The binder, an antibody Fv, covered a patch of β-strands and an adjoining loop on a histidine kinase from Actinomycetes.

Target sequence: MAAALSALIADSPVPVDLRVPDDTSVPAAVEAAAYFVVSEALTNAAKHAGAQRCEVTLAGTADGGLTVRVRDDGRGGADPDGAGLDGLRRRVEALDGILSVQSPAGGPTVLSAEFPCAS

Starting design: VH: EVQLVESGGGLVQPGGSLRLSCAASGFSLSDYGMHWVRQAPGKGLEWVAATDKIGKEKTYADSVKGRFTISADTSKNTAYLQMNSLRAEDTAVYYCARATEEEFWVFDYWGQGTLVTVSS VL: DIQMTQSPSSLSASVGDRVTITCRASQSVIIFLAWYQQKPGKAPKLLIYSVDDLESGVPSRFSGSRSGTDFTLTISSLQPEDFATYYCQQYFKGSTFGQGTKVEIK

In silico complex, binder last:
């Protein structure tokens, strides 16, 4: 997971600060979804928000789940309930996850997903 | 030094109006979201209103929606809360609070508050 | 609305004690949880955001943790200046504060 995210970030058009857990074991489906969340959030930051910098944080939860947070310093104003986030929301919710988007006009945009421990 | 100073509180009859001011120093209002949070005597904190840093998006608690208006004047570096149709339950100390740069809903600086009393 | 229930409503403790305050959310708020300290006659002061991130200038004896929808503020060694009321705040959807926990020094 950390290597894939490091490669993704190296290709990012904007600087990204990455924080990943040292040793968090999650199912492959959760890893793939976390990668997708980060990839989509970084794309949105670069293409739509005009962000100059992003922060990506992954953290394991006490119950064996995973939290993913992407913050950008762009222009904000994304609609948390908008159709443009439907694919991302469906991907997260298919794994019983929760998606949050906070994007006040003028920024920042904080996109967060949490995946529970898989059974 | 970041400071927020509220003013404009006082005694008002039900149905009346007041305008609260929040004078900011040590930072520019154009760089931060601003909030109003109130605290009724002996009670906890209740979020009231917010404006983003460009003044485009304004949100309100259901209890004040349609009666209160948040605004900001960046040339005076001052935020405002216009309160109309005041009710007894609006009696509280009103704080203005600054959002952090990183989290719009986390408040790193607060003023000392101004008391609004709505009473016959 | 997301409700935040704090416990206890008040407590008394001695200087040096380990103090814990709990806040329960009525639904998941992920990590969107902050803690504020309010001394009598003063404005609230931010202590912790994102569950466990200490605000600049906050002493390291303060810490936060999460288990599901239960969040805990811990003061590892209570000091006389920690006499205050503590509020949790969810900011997952809008903002809701807990009702507060008053900490009194014996």
């Amino acid at each position: 997971m950390a290597a894939a995210l490091s490669a993704l970030i190296a290709d990012s058009p904007v600087p990204v600060d990455l924080r990943v857990p040292d040793d968090t074991s999650v199912p492959a489906a959760v890893e793939a979804a976390a990668y997708f969340v980060v990839s989509e959030a970084l794309t949105n930051a670069a293409k739509h928000a005009g962000a100059q910098r992003c922060e990506v944080t992954l953290a394991g939860t006490a119950d064996g789940g995973l939290t993913v947070r992407v913050r950008d310093d762009g222009r904000g104003g994304a609609d948390p309930d908008g159709a443009g986030l439907d694919g991302l929301r469906r991907r997260v919710e298919a794994l019983d996850g929760i998606l949050s988007v906070q994007s006040p006009a003028g920024g920042p945009t904080v996109l967060s997903a949490e995946f529970p421990c898989a059974s | 030094e970041v400071q927020l100073v509220e003013s404009g509180g006082g005694l008002v009859q039900p149905g009346g109006s007041l305008r609260l001011s929040c004078a900011a120093s040590g930072f520019s209002l154009s760089d931060y979201g601003m909030h109003w949070v109130r605290q009724a005597p002996g009670k906890g904190l209740e979020w009231v209103a917010a404006t983003d840093k460009i003044g485009k998006e304004k949100t309100y608690a259901d209890s004040v929606k349609g009666r209160f208006t948040i605004s900001a004047d960046t040339s005076k570096n001052t935020a405002y809360l216009q309160m109309n149709s005041l009710r007894a339950e609006d009696t509280a100390v009103y704080y203005c609070a600054r959002a952090t740069e990183e989290e719009f809903w986390v408040f790193d600086y607060w003023g000392q508050g101004t008391l609004v009393t709505v009473s016959s | 609305d997301i409700q935040m229930t704090q416990s206890p409503s008040s407590l008394s403790a001695s200087v040096g004690d380990r103090v814990t305050i709990t806040c329960r959310a009525s639904q998941s708020v992920i990590i969107f949880l902050a803690w504020y300290q309010q001394k009598p006659g003063k404005a609230p002061k931010l202590l912790i955001y994102s569950v466990d991130d200490l605000e600049s200038g906050v002493p390291s004896r303060f810490s936060g943790s999460r288990s599901g929808t239960d969040f805990t503020l811990t003061i590892s060694s209570l000091q006389p200046e920690d006499f205050a009321t503590y509020y949790c705040q969810q900011y997952f959807k809008g903002s809701t504060f807990g009702q507060g926990t008053k900490v009194e020094i014996k």

Numbering runs sequentially along each chain. Heavy CDR-H2 and CDR-H3 lay against the target's P104–G106 loop, and CDR-H3 also reached R69 and R71. The light chain covered strand residues including I98, S100, Q102, S112 and E114. All structures and changes in binding were computed, not measured.

## Trial 1: Heavy 54 and 103, light 28

Heavy I54V, heavy E103Q and light S28E made the design far inferior by the score. No reliable pose emerged. Heavy E103 had formed salt bridges with target R69 and R71, which neutral glutamine cannot do. That loss may have mattered, as may placing light E28 near the target's like-charged E114.

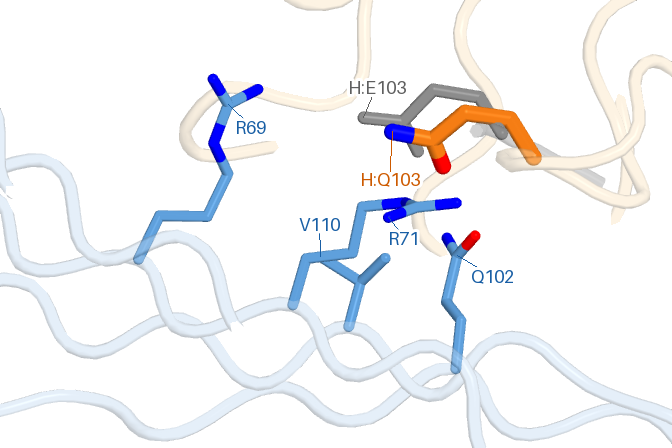
Heavy E103Q near target R69 and R71, with the old side chain gray, the new one orange and target residues blue. The close-ups each come from a single predicted structure, whose polar contacts are dashed; the discussion ignores those that don't recur across predictions.

## Trial 2: Heavy 52, 53 and 104

With heavy D52E, K53S and F104L, the modelled interaction got much weaker. The original residues had touched target A105, G106 and P104 respectively, with K53 hydrogen-bonding to the G106 backbone. Three contacts with one loop were thus altered at once, and the variant could not be placed with confidence.

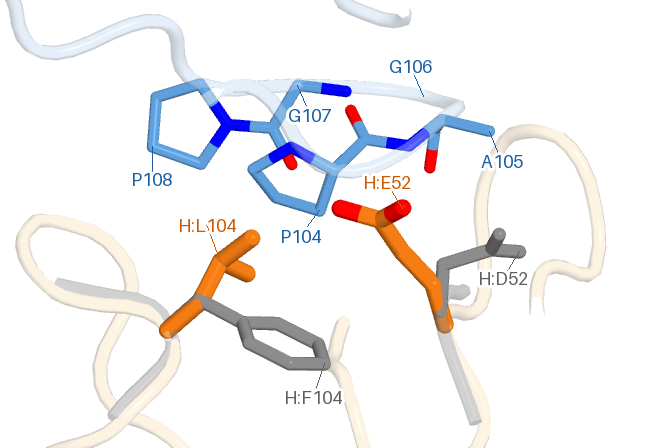
Heavy F104L and D52E, overlaid on the earlier pose beside target P104–P108.

## Trial 3: Heavy 52 and 53

Heavy D52L and K53Y were predicted to be highly damaging. Two charged residues against target A105 and G106 became bulky, uncharged ones, perhaps ill suited to a loop offering mostly backbone. The pose was too uncertain to tell.

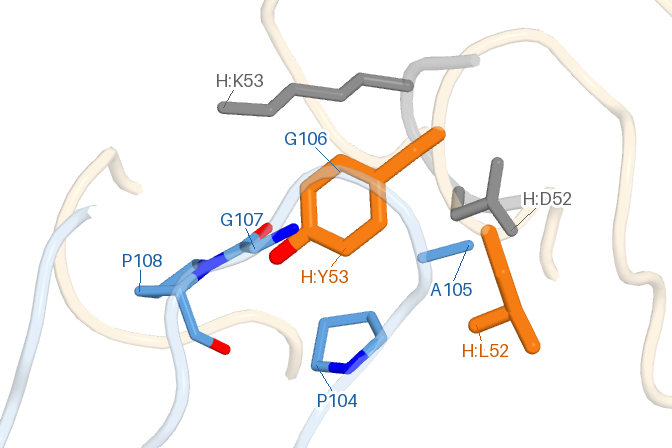
Heavy K53Y and D52L, superimposed on the earlier pose near target P104–P108.

## Trial 4: Heavy 103 and light 50

Combining heavy E103D with light S50D weakened the modelled interaction. Heavy E103 had bridged target R69 and R71, whereas the shorter aspartate reached only R71. Light D50 replaced serine's hydrogen bond to R69 with a salt bridge, but this apparently did not compensate.

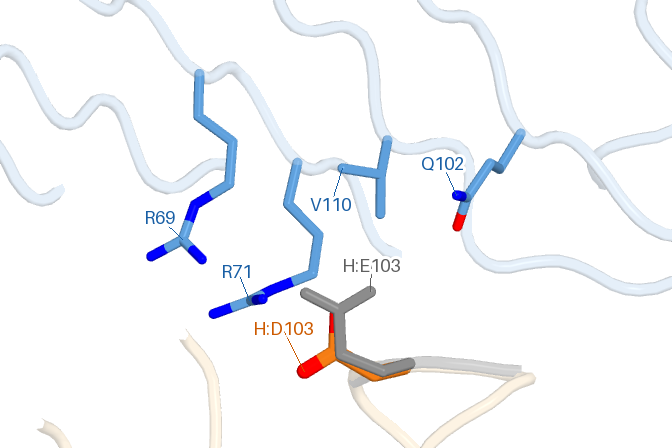
Heavy E103D beside target R69 and R71.

## Trial 5: Heavy 52 and light 91

The design with heavy D52G and light Y91W was far inferior by the score. It had no dependable pose. Glycine removed a side chain that had rested on target A105, while tryptophan added bulk where light Y91 had made a backbone hydrogen bond to target Q102. Either could have been responsible.

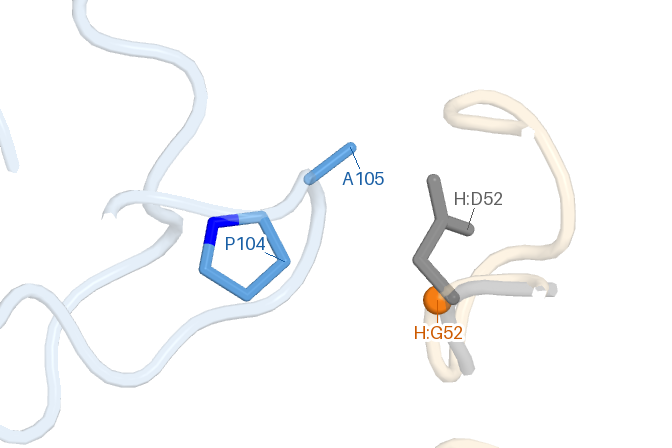
Heavy D52G next to target P104 and A105.

## Trial 6: Heavy 54 and 102

Heavy I54V and E102R were predicted to be advantageous, and both were carried forward. Heavy V54 still touched target A105 but no longer G106. Heavy R102 kept the glutamate's packing and backbone hydrogen bond with target R71, and added a salt bridge to E55. That new pairing plausibly outweighed repulsion from R71, although the substitutions were not separated.

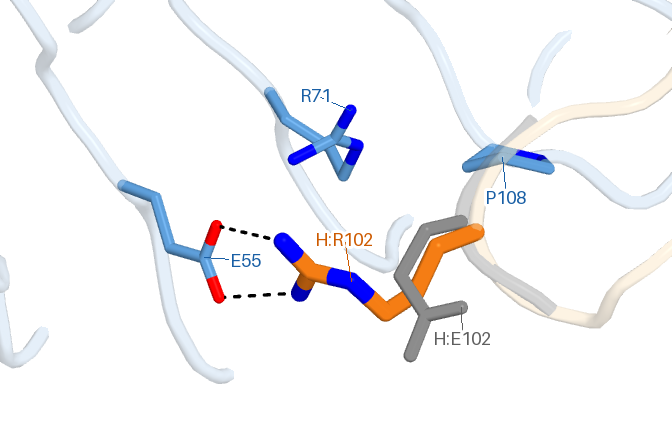
Heavy E102R with target E55, R71 and P108.

## Trial 7: Heavy 57 and light 92

After heavy E57Y and light F92Y, the modelled interaction became much weaker. Heavy E57 had only grazed the target loop in the best design so far, whereas Y57 lay against G77 and A105. Light Y92 kept phenylalanine's contact with target S100 but lost I98. These modest shifts do not explain so large a decline.

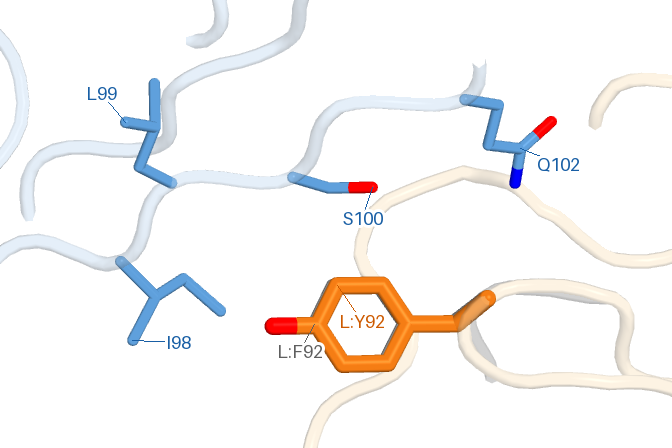
Light F92Y near target I98, S100 and Q102.

## Trial 8: Heavy 105 and light 92

Heavy W105L and light F92Q were predicted to be tolerated, with no clear gain, and were not kept. Either residue at heavy 105 merely brushed target Q102. Light Q92 gave up packing on target I98 but hydrogen-bonded to S100, which light F32 stopped touching. The polar gain may have balanced the lost packing.

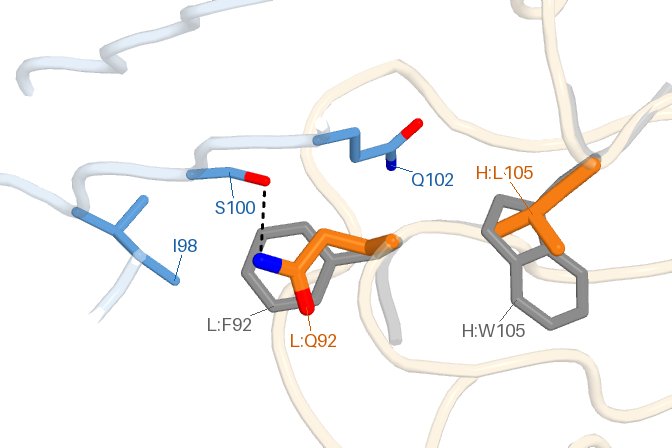
Light F92Q and heavy W105L with target I98, S100 and Q102.

## Trial 9: Light 30 and 32

Light I30Y and F32R proved far inferior by the score. Light I30 had rested on target I98 and E114, and F32 had spanned S100, Q102 and S112. Enlarging one and charging the other may have spoiled this fit, but no trustworthy pose was available to check.

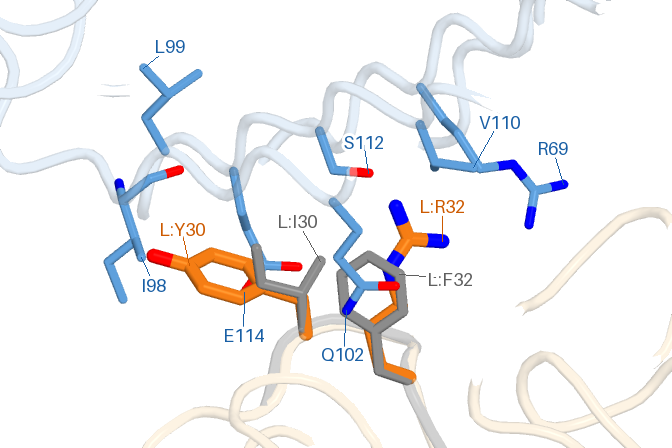
Light I30Y and F32R, laid onto the earlier pose among target residues including I98, Q102, S112 and E114.

## Trial 10: Heavy 101 and light 30

Heavy E101W with light I30H was predicted to be severely damaging. Heavy 101 remained peripheral, while light H30 only skimmed target I98 and E114, where isoleucine had packed. Light F92 also lost I98, and heavy E103 lost its bridge to R69. New salt bridges from light D53 to target R19 and R69 apparently could not offset this.

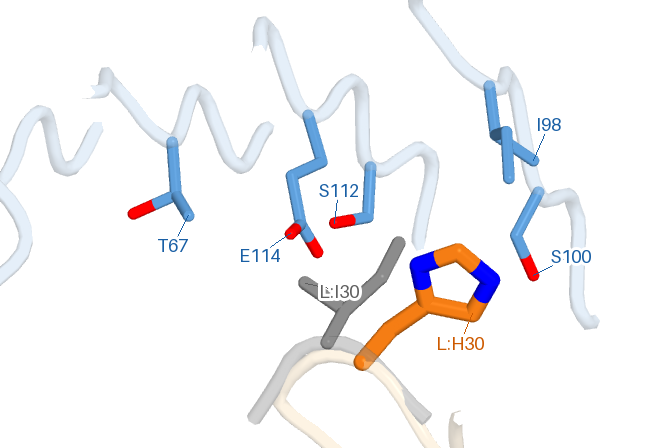
Light I30H near target I98, S112 and E114.

## Trial 11: Heavy 56 and light 28

Heavy K56Y and light S28T left the modelled interaction essentially unchanged, and neither was retained. Tyrosine lay on target A105 as lysine had, suggesting that charge mattered little there. Threonine turned serine's glancing contact with target I98 into packing, without evident benefit.

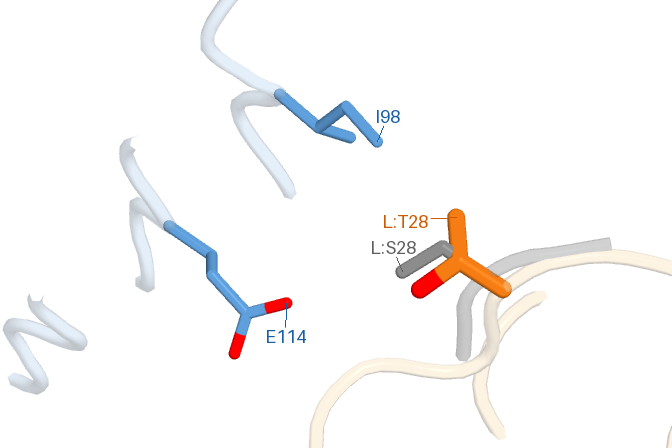
Light S28T beside target I98 and E114.

## Trial 12: Heavy 103 and 104

The modelled interaction weakened sharply with heavy E103S and F104Y. Serine could not reproduce the salt bridges to target R69 and R71, and tyrosine added a hydroxyl to the ring that had lain on P104. The pose became uncertain, leaving each substitution's share unknown.

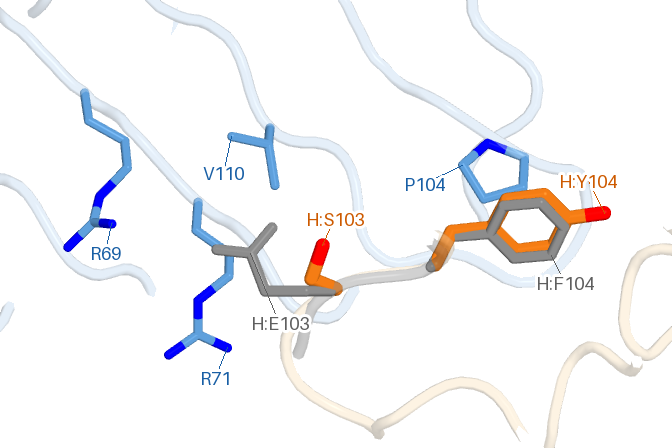
Heavy E103S and F104Y with target R69, R71, P104 and V110.

## Trial 13: Light 51, 53 and 92

Light V51I, D53E and F92K gave a design superior by the score, and all three were kept. Light 51 made no lasting target contact either way. The longer E53 formed a salt bridge with target R69, where aspartate had made no stable contact. K92 traded packing on I98 and S100 for a backbone hydrogen bond to Q102.

Nearby, light S28 gained a hydrogen bond to target E114, I30 reached S112 and I31 reached T67, while F32 lost S100. The gain may therefore reflect a resettling of the light chain.

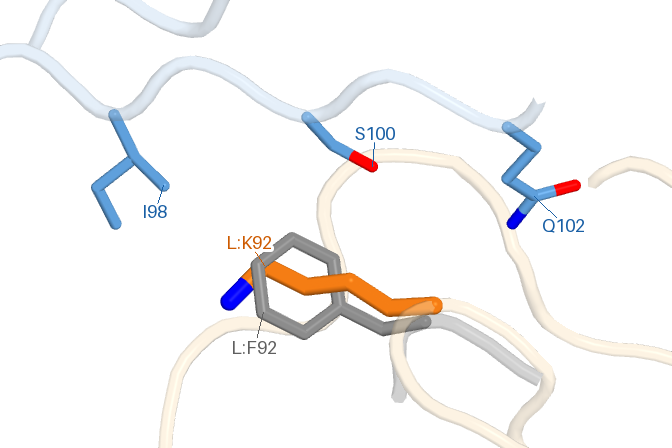
Light F92K near target I98, S100 and Q102.

## Trial 14: Heavy 100 and light 31

With heavy T100S and light I31D, the modelled interaction got stronger, and both joined the best design so far. Heavy 100 had no persistent target contact before or after. Light I31 had packed on target T67 and R69, whereas aspartate formed a salt bridge with R69 and a hydrogen bond with S112, probably a better match for this polar spot.

Light E53 also paired with target R19, and light F32 regained S100. The heavy chain lost hydrogen bonds from E57 to A105 and from R102 to R71, along with the salt bridge from E103 to R71.

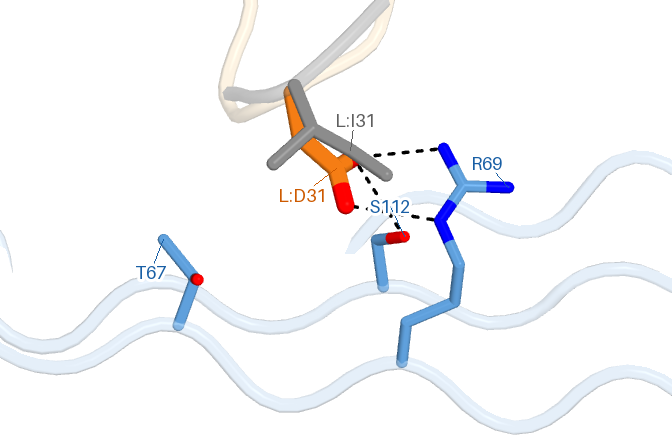
Light I31D with target T67, R69 and S112.

## Trial 15: Heavy 52, 103 and 104

Heavy D52E, E103Y and F104L were predicted to be very damaging. E52 added contact with target P104 and a hydrogen bond to the A105 backbone, and L104 still touched P104. Y103 packed on V110 but replaced the salt bridge to R69 with a hydrogen bond. Light E53 picked up a bridge to R69, and heavy K56 lost A105. The added contacts perhaps counted for less than the lost charge and aromatic ring.

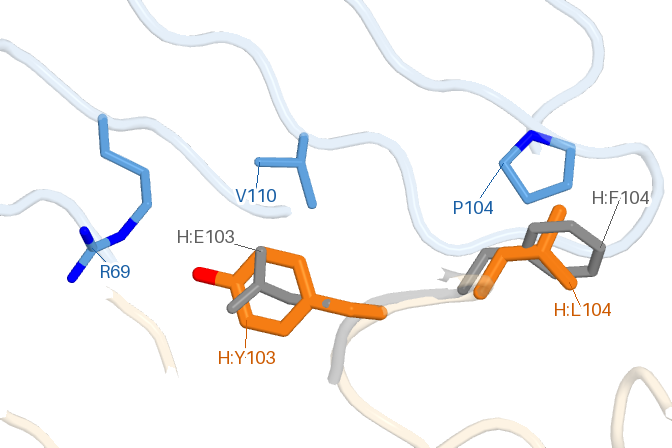
Heavy E103Y and F104L beside target R69, P104 and V110.

## The final design and its interface

The best design overall came from trial 14 and was far superior to the start by the score, with a confidently modelled interface. It carried heavy I54V, T100S and E102R, and light I31D, V51I, D53E and F92K.

Final design: VH: EVQLVESGGGLVQPGGSLRLSCAASGFSLSDYGMHWVRQAPGKGLEWVAATDKVGKEKTYADSVKGRFTISADTSKNTAYLQMNSLRAEDTAVYYCARASEREFWVFDYWGQGTLVTVSS VL: DIQMTQSPSSLSASVGDRVTITCRASQSVIDFLAWYQQKPGKAPKLLIYSIDELESGVPSRFSGSRSGTDFTLTISSLQPEDFATYYCQQYKKGSTFGQGTKVEIK

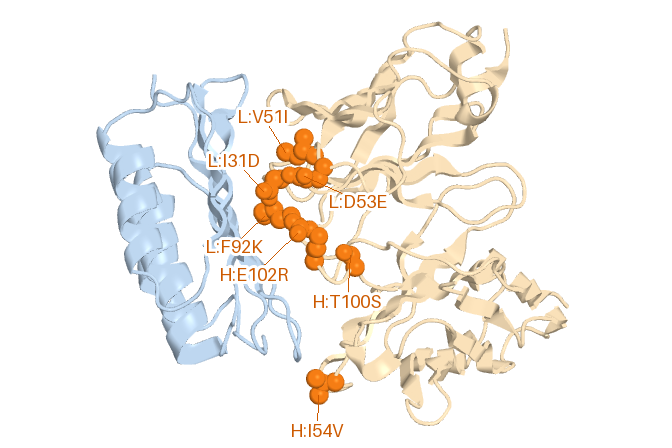
The final complex, with the target pale blue, the binder pale orange and side chains that differ from the start as orange spheres.

Because substitutions always came in groups, single-position lessons remain inferences. The predictions favored complementary charges across the strands: heavy E103 and light D31 facing target R69, light E53 facing R19, heavy R102 facing E55, and light framework R66 facing E114. They also favored compact hydrophobic packing by light I30 on target I98, and aromatic rings at light 32, over S100, Q102 and S112, and at heavy 104, on P104. Heavy D52 and K53 held the A105–G106 stretch, while light 92 could accept a flexible polar side chain.

The predictions argued against shortening or neutralizing heavy E103, putting rings at light 30, or replacing light F32 or heavy D52, K53 or F104. Every variant containing such a change was predicted to bind more weakly, even when it made new contacts.